Designing a minibinder for a Roadblock/LAMTOR2 protein

The target was a Roadblock/LAMTOR2 domain-containing protein from Thermoprotei.

Target sequence: MIQDKLYLNTWYRLYIPGDYVSEKATNVQVILDELRKINPDIEACSLISADGLPIVSVIPSGTDENKIAAMAAAIESVSERVINELQRGDLKQVYIEGTKGGVIVVNMGLDTALVVIMKPKAKLGLVLLDVRETIKKLLRLEFFSQST

Starting minibinder: SKRPTREEKIRSLKRLMLILLVGQSNREQRIRYVESQLREVEEDPDNDEEVKALIEEVREILKAFQ

All structures and binding changes described here were predicted by computation, not measured.

The first candidate carried E60R, in the binder's third helix, where Glu60 had no lasting contact with the target. The prediction was a probable wash. Arg60 reached the target's Tyr12, but the contact brought no evident benefit, and the starting design remained the current lead.

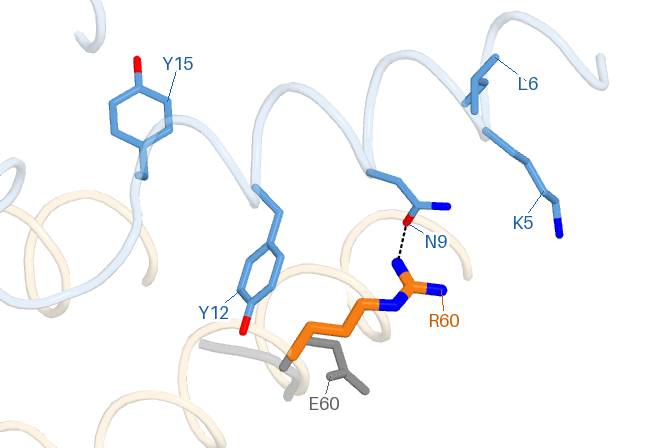
E60R, with the old side chain in gray, the new one in orange and target residues, including Asn9, Tyr12 and Tyr15, in blue. Dashes in these pictures mark polar contacts in a single prediction; only those that persist from model to model count as bonds in the text.

E60A trimmed the same unengaged glutamate to a methyl group. Applied to the current lead, it was computed to be binding-neutral and was not kept. Ala60 did not engage the target either, and the binder's Arg15 lost contact with the target's Thr112 at no apparent cost.

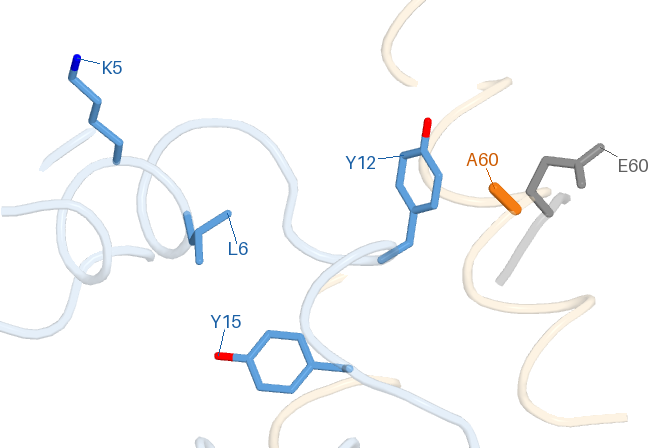
E60A, shown with the target's Lys5, Leu6, Tyr12 and Tyr15.

R11F+E60Y paired another substitution at Glu60 with one in the first helix, where Arg11 lay against the target's Leu110 and formed a salt bridge with its Asp111. Calculations indicated that the pair disfavored complex formation. The binder could not be placed reliably on the target. Losing the salt bridge was a plausible cause, though neither substitution was tried alone.

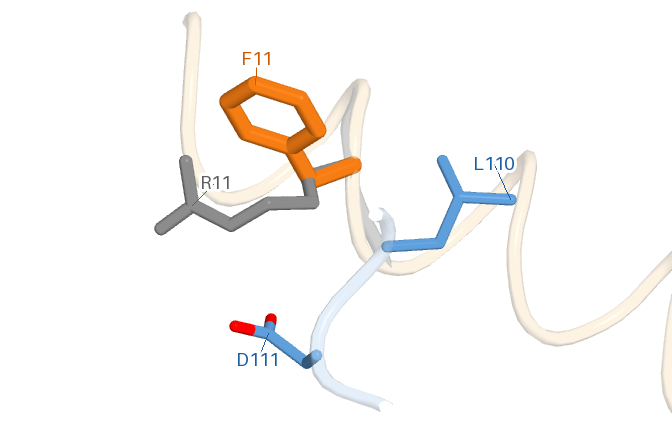
R11F laid onto the earlier design's pose, beside the target's Leu110 and Asp111.

E60K reversed the charge of Glu60, which had no steady partner on the target. In this variant, the modelled interaction was preserved, and the current lead stayed. Lys60 found no partner either, while the binder shifted and its Arg15 lost a salt bridge to the target's Asp51. Charge at position 60 seemed to matter little.

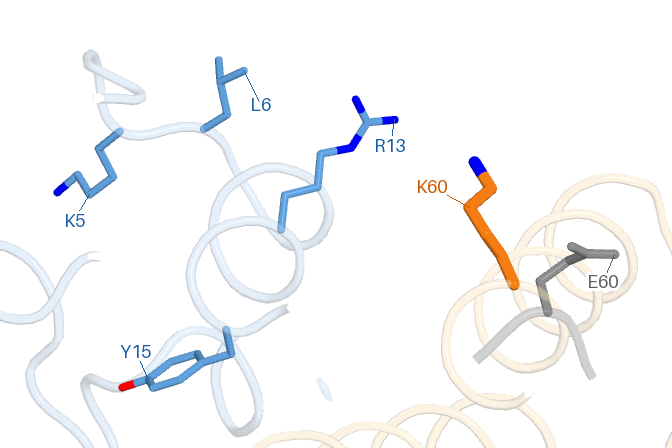
E60K, shown with the target's Lys5, Leu6, Arg13 and Tyr15.

K14D+E57Q replaced Lys14, which rested on the target's Leu110 from the first helix, and Glu57, a third-helix residue without a consistent contact. This candidate was predicted to be a weaker binder than the current lead. No dependable bound structure emerged. An aspartate might have been unwelcome near the loop bearing the target's Asp111, but the two effects could not be separated.

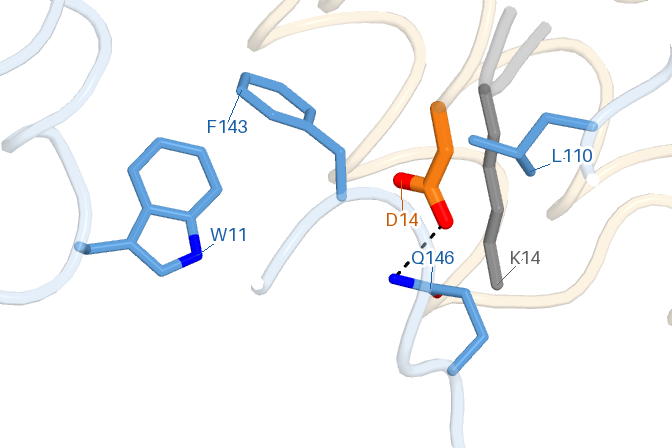
K14D, shown with the target's Trp11, Leu110 and Phe143.

Q24T fell in the loop after the binder's first helix, where Gln24 touched the target's Val56 and shared a backbone hydrogen bond with its Ile55. The mutant was expected to bind far more avidly, and it became the current lead. Thr24 kept the backbone bond and added a hydrogen bond to the target's Gln29. Next door, the binder's Ser25 traded its bond to the backbone of the target's Pro54 for bonding to that of Ile55. The binder's Lys14 also met the target's Leu8, while Arg15 gave up its salt bridge to the target's Asp51. A short, branched side chain with a hydroxyl probably helped seat the loop along the target's strand.

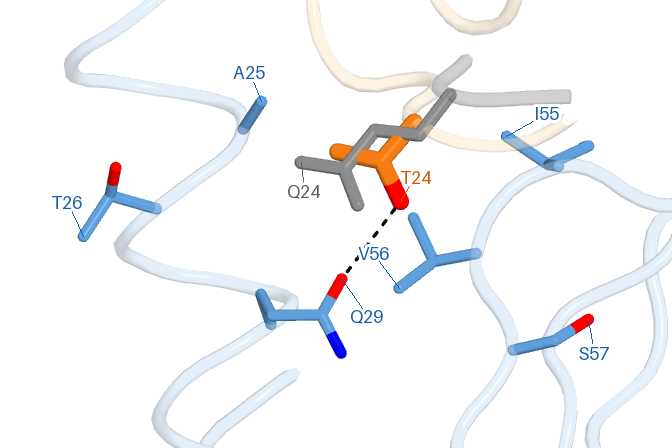
Q24T, shown with the target's Gln29, Ile55, Val56 and Ser57.

I19W enlarged a first-helix residue that nestled against the target's Leu53 and Ile55. The computed verdict was a probable impairment, and a large one. The model could not settle on a complex, suggesting that the indole ring was too bulky for this hydrophobic spot.

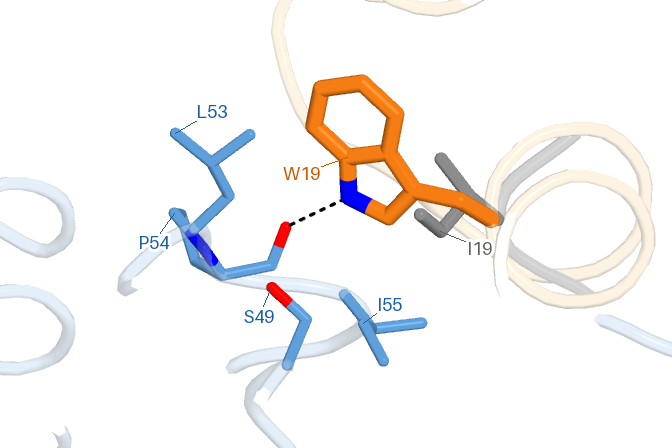
I19W, shown with the target's Ser49, Leu53, Pro54 and Ile55.

R15Y+S25K changed the first helix and the loop together. Arg15 had contacted the target's Asp111 and Thr112, forming a salt bridge with the former. Ser25 had lain along the target's Pro54 and Ile55, hydrogen bonding to the Ile55 backbone and to Glu65. Applied to the current lead, the pair strongly disfavored predicted binding. No trustworthy arrangement was found, and lost polar contacts at either site could have been responsible.

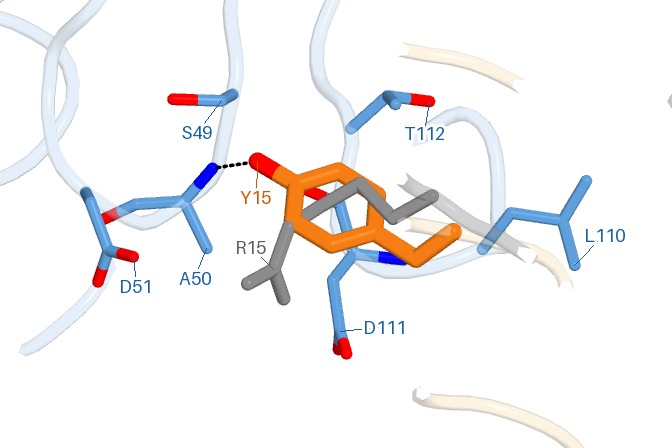
R15Y, shown with the target's Asp51, Leu110, Asp111 and Thr112.

A64T sat near the end of the third helix, where Ala64 made no regular contact. Calculations indicated that it was neutral toward complex formation, and it was set aside. Thr64 only grazed the target's Tyr12, and the binder's Lys14 left the target's Leu8.

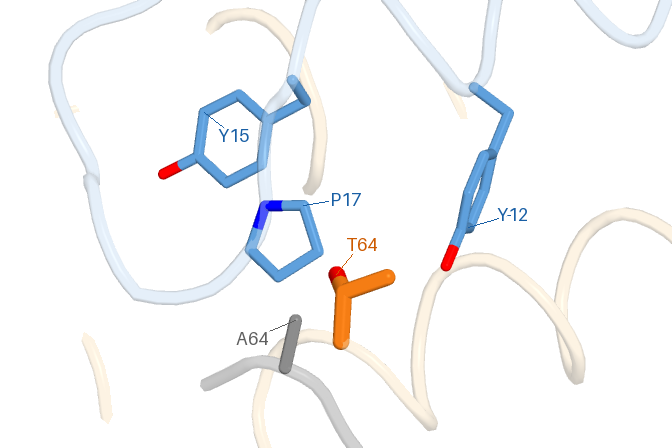
A64T, shown with the target's Tyr12, Tyr15 and Pro17.

E57Y put a ring in place of Glu57, which in the current lead just brushed the target's Leu8 and Asn9. The predicted interaction stayed about the same, so the substitution was not kept. Tyr57 leaned on the target's Tyr12 and hydrogen bonded to its backbone, while the binder's Lys14 moved from the target's Leu8 to Trp11. The binder's Leu21 and Ile61 lost contact with the target's Trp11 and Tyr12, respectively, so gains and losses may have cancelled.

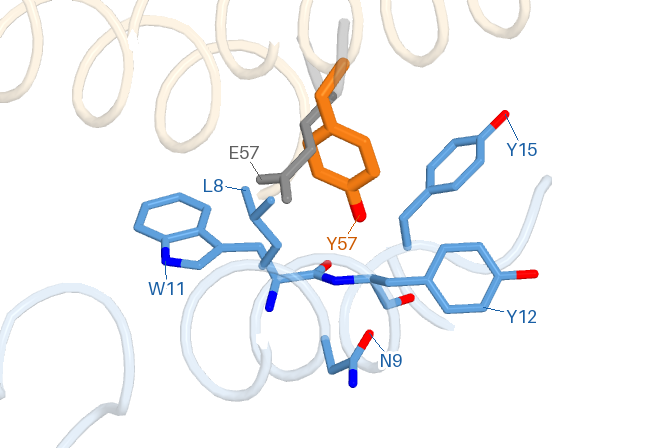
E57Y, shown with the target's Leu8, Asn9, Trp11 and Tyr12.

A64P replaced the still unengaged Ala64 with proline. This candidate was predicted to be a stronger binder, and A64P joined Q24T in the current lead. Pro64 settled against the target's Tyr15, although the binder's Lys14 and Ile61 parted from the target's Leu8 and Tyr12. Proline rings often sit well on aromatic faces, which may explain a gain that threonine did not offer. So near the chain's end, proline's tendency to break helices probably cost little.

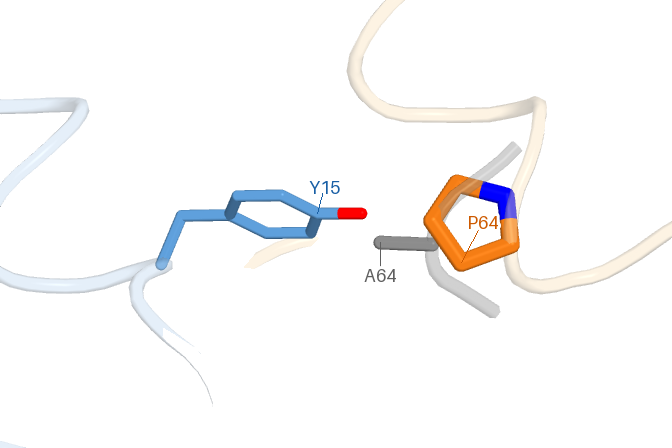
A64P, shown with the target's Tyr15.

Q29Y altered the binder's own Gln29, a second-helix residue that touched the target's Leu53 and hydrogen bonded to its Asn66. The mutant was expected to bind far less avidly than the current lead. Tyr29 still touched Leu53 but lost the hydrogen bond. The binder shifted, its Asn26 took over the bond to Asn66, and its Ser25 no longer rested on the target's Ile55. Accommodating the ring may have disturbed the neighboring loop.

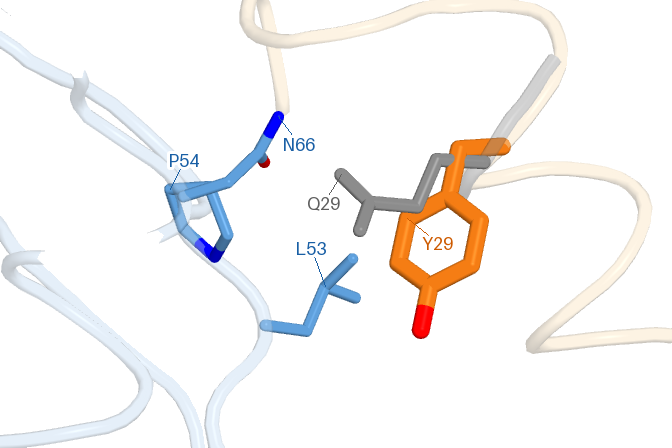
Q29Y, shown with the target's Leu53, Pro54 and Asn66.

T24I replaced the loop threonine that hydrogen bonded to the target's Gln29 and, through its backbone, to Ile55. The prediction was a severe impairment, with no reliable bound structure. Isoleucine branches like threonine but is larger and lacks the hydroxyl, so branching alone seemed insufficient here.

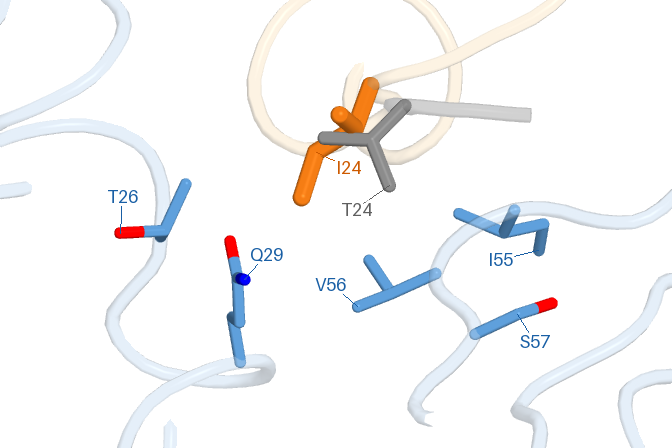
T24I, shown with the target's Thr26, Gln29, Ile55 and Val56.

M17K+V22A changed two first-helix residues: Met17 skimmed the target's Phe143, and Val22 pressed against its Val28 and Phe143. Applied to the current lead, the pair favored binding in the model, and both were carried forward. Lys17 remained marginal, while Ala22 kept valine's partners and added the target's Ala25. The binder shifted, and its Ser25 exchanged a hydrogen bond to the target's Glu65 for one to the Pro54 backbone. Alanine may have let the helix sit closer, or lysine may have better suited the edge of the interface; neither was tested separately.

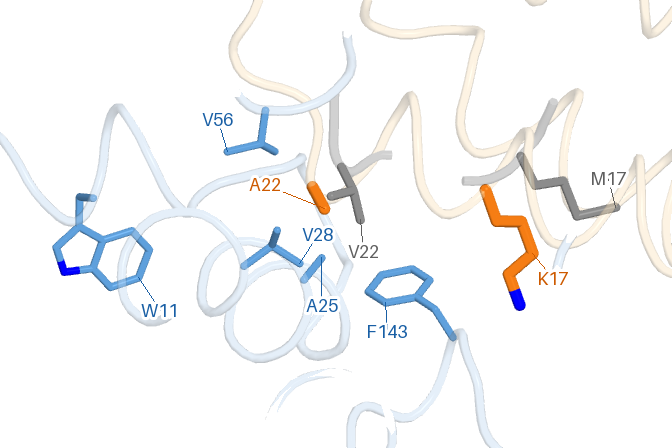
M17K+V22A, shown with the target's Trp11, Ala25, Val28 and Phe143.

R11M removed the charge of Arg11, which lay against the target's Leu110 and Asp111 and formed a salt bridge with the latter. Calculations indicated that it disfavored complex formation. Met11 still touched both residues, and a shift brought the binder's Thr24 against the target's Gln29. With the packing retained, the missing salt bridge was the likeliest explanation.

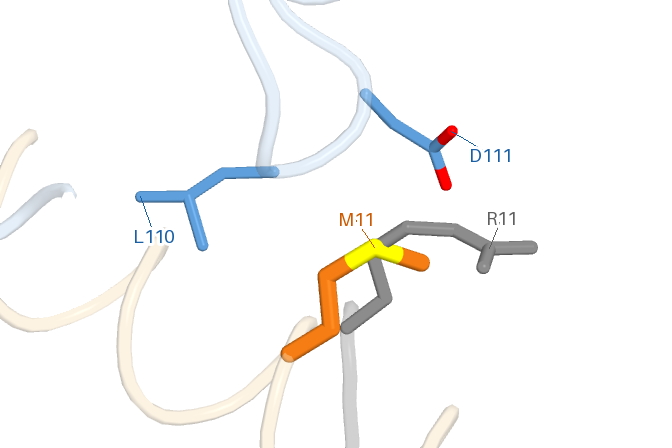
R11M, shown with the target's Leu110 and Asp111.

R11Y+Q29M replaced that same arginine along with the binder's Gln29, the partner of the target's Leu53 and Asn66. In this variant, the modelled interaction was greatly weakened. The binder's position was too uncertain to assign contacts. Tyrosine cannot form the salt bridge and methionine hydrogen bonds poorly, so both may have contributed.

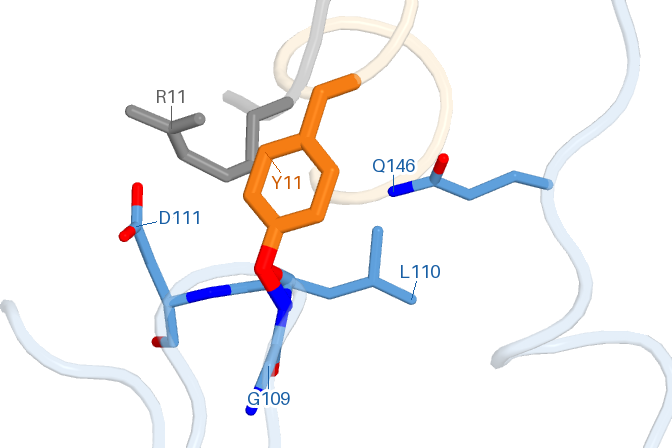
R11Y, shown with the target's Gly109, Leu110 and Asp111.

I19V+Q37H shortened Ile19, which sat on the target's Leu53 and Ile55, and replaced Gln37, a second-helix residue that scarcely reached the target's Asp51. This candidate was predicted to bind more strongly and became the current lead. Val19 kept both hydrophobic contacts, and His37 hydrogen bonded to Asp51. The new bond offered a plausible reason, but valine's fit could also have helped.

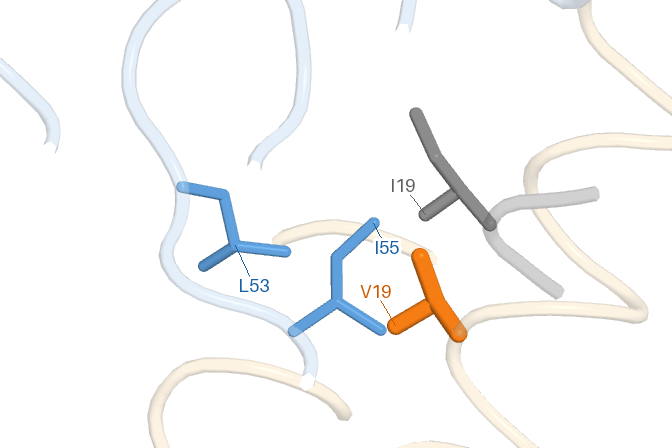
I19V, shown with the target's Leu53 and Ile55.

I10N made a polar residue of Ile10, which sat in the first helix without a stable target contact. The mutant was expected to bind much as the current lead did, and it was not adopted. Asn10 likewise stayed out of the interface, which probably explained the indifference.

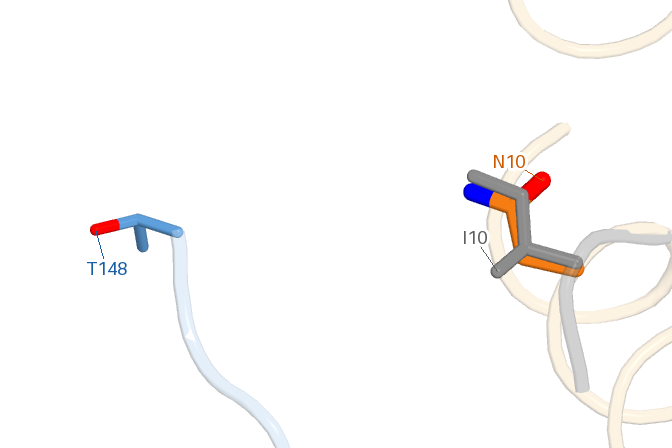
I10N, shown with the target's Thr148.

R15W+A22V again changed the first helix. Arg15 lay along the target's Leu110, Asp111 and Thr112, with a hydrogen bond to the Leu110 backbone and a salt bridge to Asp111, while Ala22 touched the target's Val28 and Phe143. The computed outcome was a large impairment, and no convincing complex emerged. Tryptophan could not supply arginine's charge, a likely problem, though restoring valine may have added to the loss.

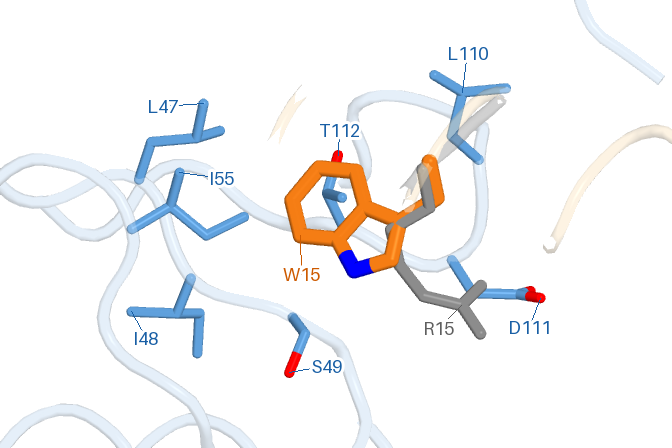
R15W laid onto the earlier design's pose, with target residues including Leu110, Asp111 and Thr112.

The best design overall carried M17K+I19V+A64P together with V22A+Q24T+Q37H. It was predicted to bind far better than the start, and its interface was modelled with confidence.

Final sequence: SKRPTREEKIRSLKRLKLVLLAGTSNREQRIRYVESHLREVEEDPDNDEEVKALIEEVREILKPFQ

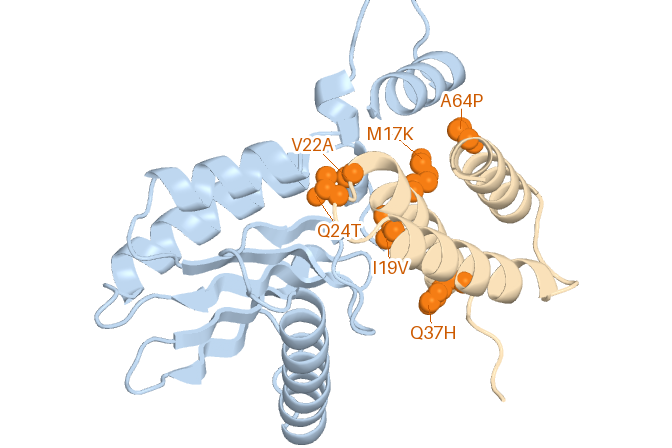
The final complex, with the target in pale blue, the binder in pale orange and side chains that differ from the start as orange spheres.

The predictions favored a binder whose loop paired with the target's backbone at Ile55, using small hydroxyl-bearing residues at positions 24 and 25. Threonine at 24, which also bonded to the target's Gln29, gave the largest predicted gain. Along the first helix, the binder's Leu18 and Leu21 covered the target's Phe143, with Leu18 also reaching Leu47 and Phe144. Compact hydrophobic side chains, valine at 19 and alanine at 22, completed that face, though each arrived with a second substitution.

Around this core, the favored design offered Arg11 and Arg15 to the target's Asp111, its own Gln29 to the target's Asn66, and Tyr33 and His37 to the target's Asp51. Proline at 64, against the target's Tyr15, also helped, whereas single substitutions at binder positions 10, 57 and 60 made little difference. The predictions argued against tryptophan at 19, isoleucine at 24, tyrosine at 29 and loss of the positive charge at 11. On the less certain evidence of paired substitutions, they also discouraged an acid at 14, aromatics at 15 and lysine at 25.